Mutating an antibody against long neurotoxin LNTX-2

The surface covered by this antibody consisted of a loop rich in arginine, with a methionine and a phenylalanine among its charged residues, together with the neighboring strands and the C-terminal tail. It belonged to long neurotoxin LNTX-2 from Demansia vestigiata. All structures and effects on binding described here were predicted by a model, and none was measured in an experiment.

Target sequence: RTCLKTPEVKSEPCPPGQEVCYTKAWRDRMCSFRGKVIELGCAATCPRQEPGKEITCCSTDDCNTHP

Starting antibody Fv: VH: QVQLVQSGAEVKKPGSSVKVSCKASGGSFINYVYGWVRQAPGQGLEWVGSVVPLDGDTNYARKFQGRVTITADKSSNIAYMELTSLRFEDTAVYYCARTRVYYGLSPSDRKDDDSVVWGQGTTVTVSS VL: QSALTQPPSASGSPGQSVTISCTGTYNDIGDHNSVSWYQQHAGKVPKLMIFEVSKRPSGVPDRFSGSKSGNTASLTVSGLQAEDEADYYCSSLDIKIDDLVFGGGTKLTVL

Predicted structure:
């Protein structure tokens, strides 16, 4: 499996057993205007939903394109 | 060199609507958050809300919830703020401003520089 | 419902240090580090001077410094200069209402 990974936003091989690509998005509490944070990576299973974070998952190579 | 150029001054009647534009040049439009702050004559700064063109995410200050719509047009690189049901107390200079979207895996990926670019402001006068 | 409280004015002589306070609540200042400070000269757009309580954007002189203790943030201007005469606003995220809130502003006069 390959997924896009932050911070470079490049296609990278995932560790063995990590076949899911994910996108995590949230508003930062530290930025002046509520900066947006985007995290992309690999996981074994879709990360659990978290309050204030939007998490989406997909299972094909590099499918976690941010828009 | 990044510039934010806002639409011209508006004079409006109570009960009407205003739509202020904020055209961005330089840099990638989708990689920023576009915020709106207003300042009534002789008064301080007040948060209105923001939009993230990347995914359309919006935040509206509670005071303006139901009266404000903030949008982004990715094809033209313009952010908009529309305020409806105008009142005399909405008379203010409306600023757009931007800060960047942060791409990271952890807090340690965050950079120390958080520059803010401001538009020149748009005066909205609500008068009968 | 949270409002950030600033003194309406502050003053100092050239070369002195002046501290401007910004007092809020646990939900806007105490819990997290989102305090920013803006400088605004008369008739001009605001300028970000401090973010994340104590960080300076590129191009801001190091005589501007920020800190917080409990629910009170502070902006300190050391080595006061004539061009520092301006209005200063603090802001922070209120996590209870999910809004940015601003202080009422402080007019800094250089004597």
């Amino acid at each position: 499996r390959t997924c896009l990974k932050t911070p470079e936003v490049k296609s990278e091989p995932c560790p063995p057993g990590q076949e899911v690509c994910y996108t995590k998005a949230w508003r930062d509490r530290m930025c002046s205007f509520r900066g947006k944070v985007i995290e992309l990576g690999c996981a074994a299973t879709c990360p659990r939903q978290e309050p204030g974070k939007e998490i989406t998952c997909c299972s094909t190579d590099d499918c976690n394109t941010h828009p | 060199q990044v510039q934010l150029v806002q639409s011209g001054a508006e004079v409006k009647k109570p009960g009407s609507s205003v739509k202020v534009s904020c055209k961005a040049s330089g840099g990638s439009f989708i990689n920023y958050v576009y915020g709106w702050v207003r300042q009534a004559p002789g008064q301080g700064l007040e948060w209105v809300g923001s939009v993230v063109p990347l995914d359309g995410d919006t935040n509206y200050a509670r005071k303006f919830q139901g009266r404000v719509t903030i949008t982004a047009d990715k094809s033209s690189n313009i952010a908009y703020m529309e305020l409806t049901s105008l009142r005399f107390e909405d008379t203010a200079v409306y600023y757009c401003a931007r800060t960047r979207v942060y791409y990271g895996l952890s807090p340690s990926d965050r950079k120390d520089d958080d520059s803010v670019v401001w538009g020149q402001g748009t005066t909205v006068t609500v008068s009968s | 419902q949270s409002a950030l409280t600033q003194p309406p004015s502050a003053s100092g002589s050239p070369g002195q240090s002046v501290t401007i306070s910004c007092t809020g609540t646990y939900n806007d200042i105490g819990d997290h580090n989102s305090v920013s400070w803006y400088q605004q000269h008369a008739g001009k757009v605001p300028k970000l001077m401090i973010f994340e309580v104590s960080k300076r954007p590129s191009g801001v002189p190091d005589r501007f410094s920020g800190s917080k203790s409990g629910n009170t943030a502070s902006l300190t201007v050391s080595g006061l200069q004539a061009e520092d005469e301006a209005d200063y606003y603090c802001s922070s995220l209120d996590i209870k209402i999910d809004d940015l809130v601003f202080g009422g502003g402080t007019k800094l006069t250089v004597l």

Residues were numbered sequentially along each chain. At the start, target Phe33 lay among heavy-chain Val37, Trp47, Ala97, Val116 and Trp118 and light-chain Leu100. In CDR-H3, heavy-chain Tyr102 and Gly104 hydrogen-bonded, backbone to backbone, with the target segment from Lys36 to Ile38. Aspartates on both chains formed salt bridges with target Arg27, Arg29, Arg34 and Lys36. Each new design was made from, and compared with, the best one so far, called the working design.

The first design carried heavy-chain Lys111Leu in CDR-H3, and it scored below the starting antibody. Neither side chain made lasting contact with the target, but hydrogen bonds to target Arg27 and Ser32 disappeared elsewhere. Replacing a charged residue with a greasy one may have altered how the loop sat.

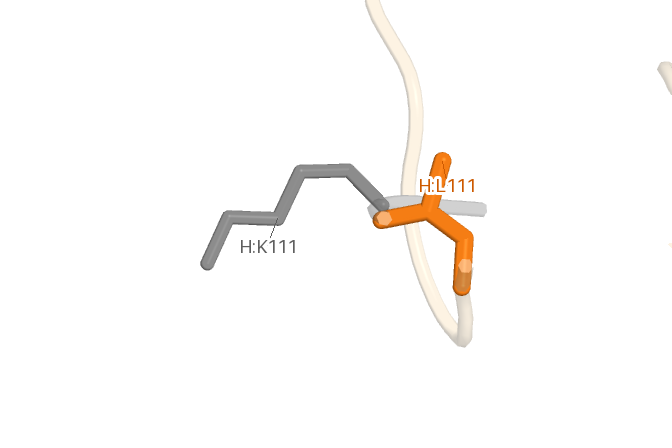
Heavy-chain Lys111Leu, with the old side chain in gray and the new in orange; target residues, blue in the close-ups, were too distant to draw here. The close-ups each come from a single predicted structure, whose polar contacts are dashed; the text counts only contacts that most of the models share.

Heavy-chain Tyr102Met and Leu105Ile, both in CDR-H3, together scored below the starting antibody. Methionine kept the backbone hydrogen bonds to target Lys36 and Ile38 and the contact with Val37. Isoleucine only grazed target Trp26 and Glu39, whereas leucine had rested against Glu39. Looser packing was a plausible cause, though the two mutations could not be separated.

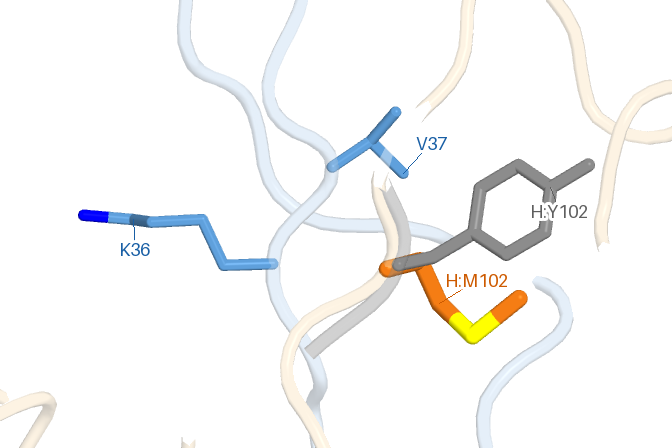
Heavy-chain Tyr102Met beside target Lys36 and Val37.

With heavy-chain Gly35Arg in CDR-H1, the design scored far below the start. The glycine had lain at the edge of target Phe33, and the mutant could not be placed reliably on the toxin. A long, charged side chain probably had no room beside that hydrophobic pocket.

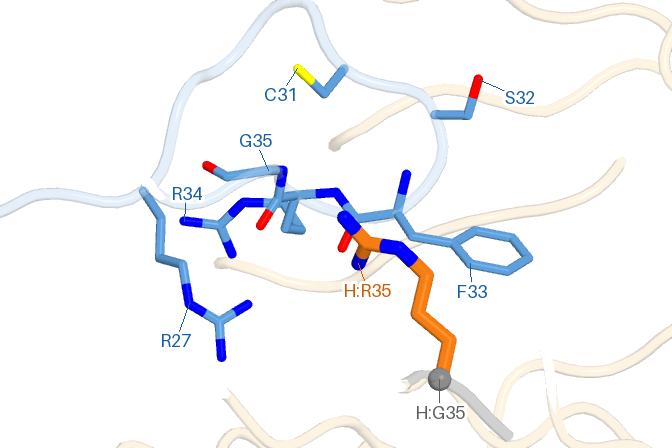
Heavy-chain Gly35Arg laid onto the earlier pose, with target Arg27 and Cys31 through Gly35.

Light-chain Glu52Met in CDR-L2 scored above the start and gave the new working design. The glutamate had touched target Met30 while holding its negative charge near target Asp28. Methionine kept the contact and removed the likely repulsion, offering a nonpolar partner to a nonpolar target residue. Hydrogen bonds also appeared from heavy-chain Asp55 to target His66 and from heavy-chain Asp114 to target Ser32.

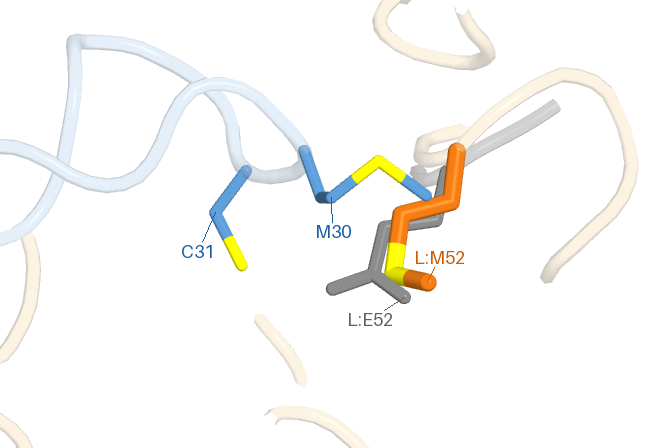
Light-chain Glu52Met beside target Met30 and Cys31.

The next design combined heavy-chain Gly35Met, Leu54Phe and Tyr103Trp, one in each heavy-chain CDR, and scored below the working design. The methionine reached target Phe33, but heavy-chain Val37 and Trp47 lost their hold on that ring, which suggested crowding of the pocket. The phenylalanine kept target Ile38 and traded His66 and Pro67 for Leu40. The tryptophan added target Thr6 to the tyrosine's contacts with Val9 and Ile38. No single mutation could be blamed.

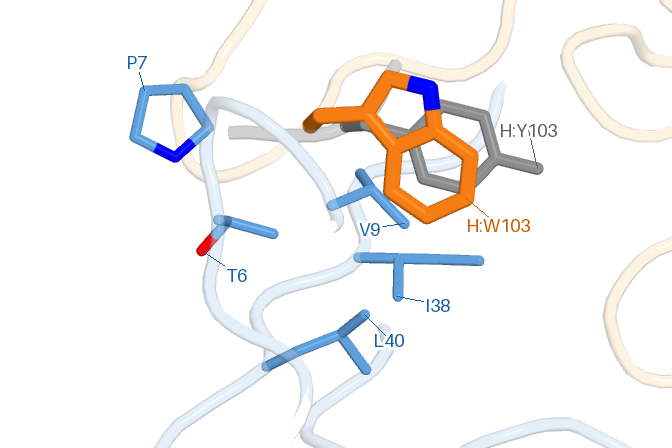
Heavy-chain Tyr103Trp among target Thr6, Pro7, Val9, Ile38 and Leu40.

Heavy-chain Leu54Tyr and Thr58Glu in CDR-H2, with Asp113Ser in CDR-H3, scored above the working design, and all three were carried forward. Tyrosine stayed against target Ile38 and His66 but gave up Pro67. Heavy-chain position 58 still only brushed target Arg27, and position 113 still had no steady partner. Around the target's tail, heavy-chain Ile30 met His66 and heavy-chain Lys74 hydrogen-bonded to the Pro67 backbone, while heavy-chain Asp55 let go of His66. A ring with a polar tip may have suited this partly polar patch, but its share of the gain was not isolated.

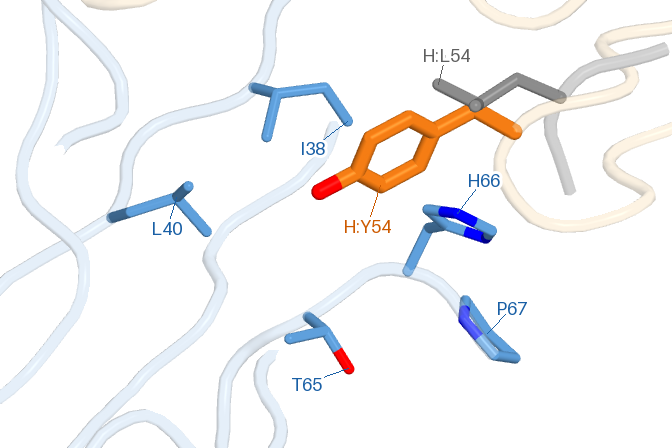
Heavy-chain Leu54Tyr with target Ile38, Leu40, Thr65, His66 and Pro67.

Pairing heavy-chain Asn59Tyr in CDR-H2 with Ser108Tyr in CDR-H3 gave a design that scored far below the working design. The asparagine had been just within reach of target Arg27 and Arg34, and the serine of target Met30. No dependable pose emerged for the mutant, so it remained an inference that one or both rings were too bulky.

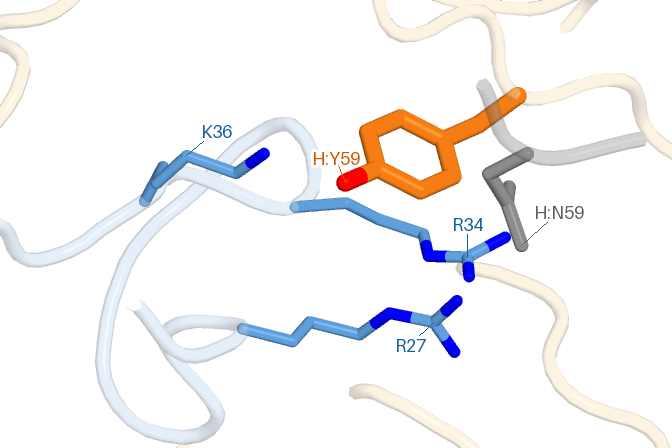
Heavy-chain Asn59Tyr near target Arg27, Arg34 and Lys36.

Heavy-chain Gly104Met in CDR-H3 scored about level with the working design and was not kept. Backbone pairing with target Ile38 survived, and the methionine added contact with target Val37 and a backbone hydrogen bond to Thr6. Meanwhile heavy-chain Val116 and Trp118 lost touch with target Phe33, so gains and losses may have cancelled.

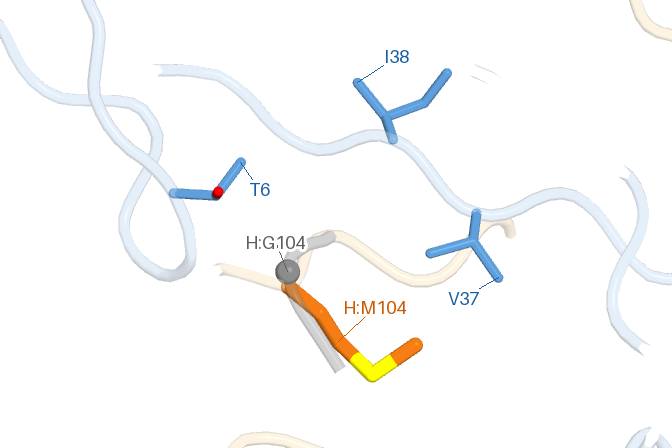
Heavy-chain Gly104Met beside target Thr6, Val37 and Ile38.

Heavy-chain Lys111Leu was then tried in the newer background, where it scored below the working design. As before, neither residue engaged the target steadily, and this time contacts with target Ser32, Phe33 and Pro67 were lost elsewhere. The repeated result suggested an indirect role for the lysine, which its own contacts did not explain.

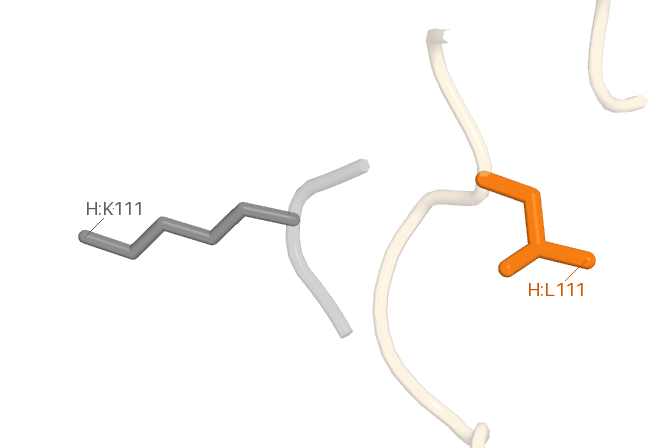
Heavy-chain Lys111Leu, with the old binder laid onto the new pose and no target residue near enough to draw.

A design with only heavy-chain Val52Phe, in CDR-H2, scored far below the working design. Both residues lay against target Lys36, but with the larger ring present, heavy-chain Tyr54 left target Ile38 for Thr65 and Pro67, and heavy-chain Ser50 lost its hydrogen bond to target Arg27. The extra bulk seemed to displace its neighbors.

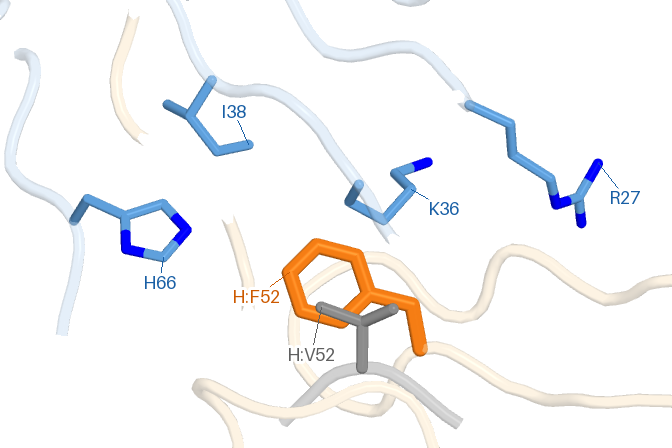
Heavy-chain Val52Phe with target Arg27, Lys36, Ile38 and His66.

Heavy-chain Tyr54Met and Ser108Arg came next and scored far below the working design. Methionine touched target Ile38, His66 and Pro67, much as the original leucine had, and the tail contacts of heavy-chain Ile30 and Lys74 vanished. Arginine, like serine, only skimmed target Met30. Either the loss of the ring or the added positive charge near an arginine-rich loop could have been responsible.

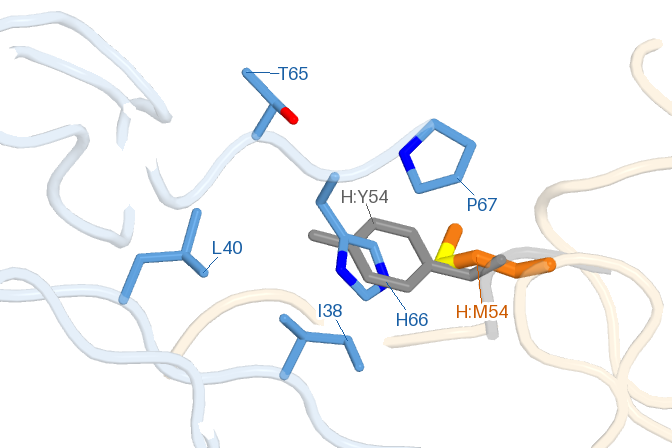
Heavy-chain Tyr54Met with target Ile38, Leu40, Thr65, His66 and Pro67.

When heavy-chain Ile30Val in CDR-H1 was joined by Ser50Arg and Asp57Gly in CDR-H2, the result scored far below the working design. The isoleucine had touched target His66, the serine had hydrogen-bonded to target Arg27, and the aspartate had formed salt bridges with target Arg27 and Lys36. The new complex was too uncertain to read. Removing an acid and adding a base beside these positive residues probably turned attraction into repulsion.

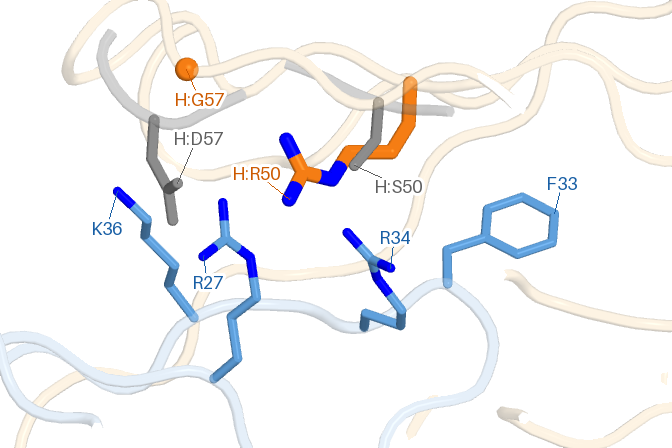
Heavy-chain Ser50Arg and Asp57Gly near target Arg27, Phe33, Arg34 and Lys36.

Light-chain His32Asn in CDR-L1 and Phe51Ser in the framework scored above the working design, and both were kept. The histidine had made no stable contact, while asparagine lightly touched target Arg29 and Met30. Light-chain position 51 stayed marginal to target Ser32. The clearer changes were nearby, where light-chain Asn33 gained a hydrogen bond to target Arg29 and light-chain Ser34 gained one to the backbone of target Met30. One or both smaller, polar side chains may have let CDR-L1 settle against the toxin's loop.

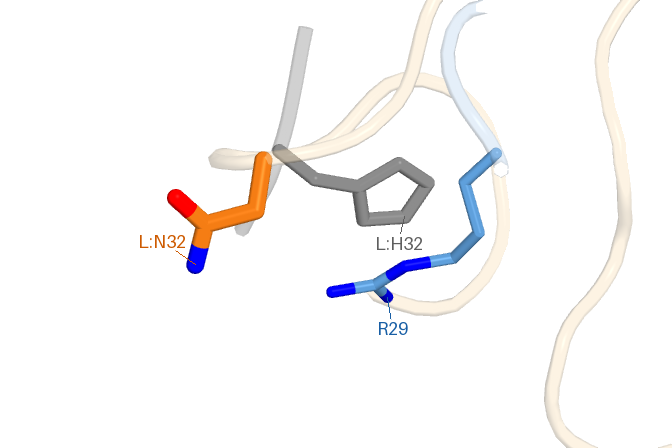
Light-chain His32Asn beside target Arg29.

Heavy-chain Tyr54Leu, Glu58Asp and Val116Gly, made together, scored below the working design. Leucine touched target His66 and Pro67 but not Ile38, and heavy-chain Ile30 and Lys74 again lost contacts with the tail. Aspartate remained as peripheral to target Arg27 as glutamate had been. Glycine, at the end of CDR-H3, removed the valine's contact with target Phe33. The cost could have arisen at the tail, in the pocket, or both.

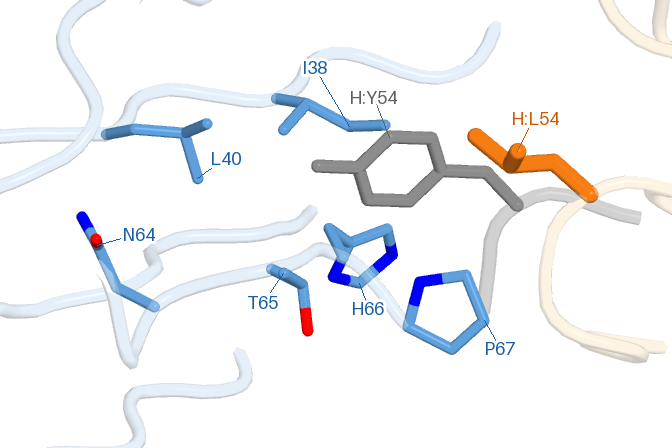
Heavy-chain Tyr54Leu with target Ile38, Leu40 and Asn64 through Pro67.

With heavy-chain Arg100Lys in CDR-H3, the design scored about the same as the working design, which stayed in place. Arginine had no persistent target partner, and lysine came only to the fringe of target Lys36. The exchange preserved the charge and apparently disturbed little.

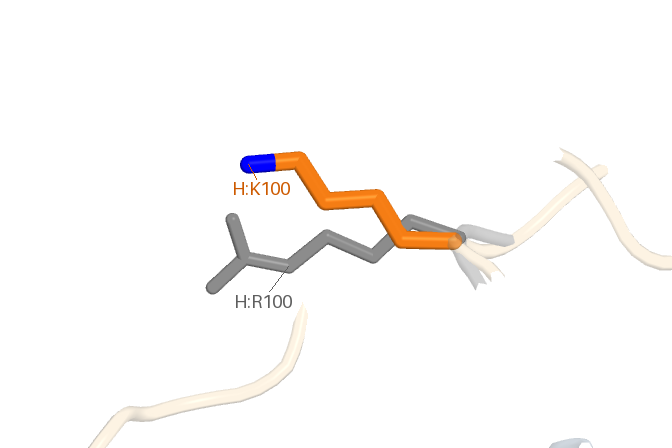
Heavy-chain Arg100Lys, with no target residue close enough to draw.

Heavy-chain Val116Ile scored on a par with the working design and was not adopted. Isoleucine met target Phe33 as valine had, and heavy-chain Val37 regained contact with that ring. The pocket seemed to tolerate a slightly larger aliphatic residue here without benefiting from it.

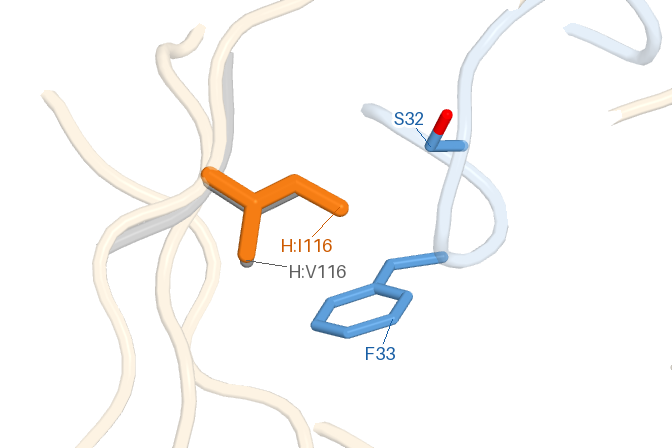
Heavy-chain Val116Ile beside target Ser32 and Phe33.

The best design overall carried heavy-chain Leu54Tyr, Thr58Glu and Asp113Ser with light-chain His32Asn, Phe51Ser and Glu52Met. It scored far above the starting antibody, and its interface was predicted with confidence. Of these mutations, only light-chain Glu52Met had been tested alone.

Final sequence: VH: QVQLVQSGAEVKKPGSSVKVSCKASGGSFINYVYGWVRQAPGQGLEWVGSVVPYDGDENYARKFQGRVTITADKSSNIAYMELTSLRFEDTAVYYCARTRVYYGLSPSDRKDSDSVVWGQGTTVTVSS VL: QSALTQPPSASGSPGQSVTISCTGTYNDIGDNNSVSWYQQHAGKVPKLMISMVSKRPSGVPDRFSGSKSGNTASLTVSGLQAEDEADYYCSSLDIKIDDLVFGGGTKLTVL

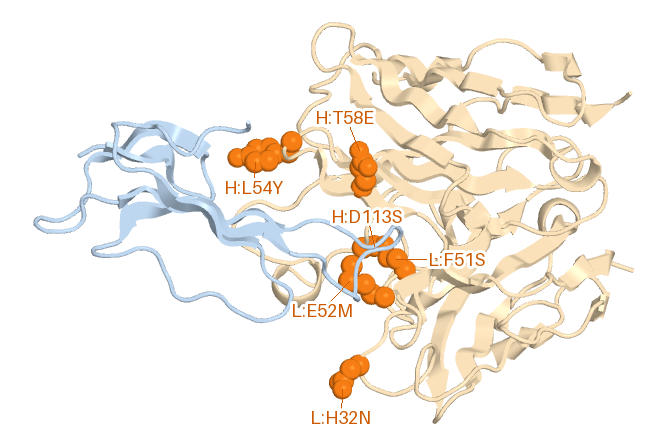
The whole final complex, with the target in pale blue, the binder in pale orange and the side chains that differed from the start as orange spheres.

Taken together, the predictions favored a binder that enclosed target Phe33 in a hydrophobic pocket, lined by heavy-chain Trp47, Ala97, Trp118, valine or isoleucine at 116, and light-chain Leu100. They favored backbone pairing from heavy-chain positions 102 and 104 to the segment around target Ile38, with heavy-chain Tyr103 lying across the adjacent surface. Acidic side chains at heavy-chain 55 and 57 and light-chain 98 matched target Arg27, Lys36 and Arg34, whereas light-chain 52, near target Asp28 and Met30, did better as a neutral methionine. Tyrosine at heavy-chain 54 and small polar residues at light-chain 32 and 51 were also favored, on evidence from combined mutations.

The predictions went against arginine at heavy-chain 35, phenylalanine at heavy-chain 52 and leucine at heavy-chain 111, where glycine, valine and lysine fared better. Less directly, they argued against large side chains at heavy-chain 50, 59 and 108, and against added positive charge facing the toxin's basic loop.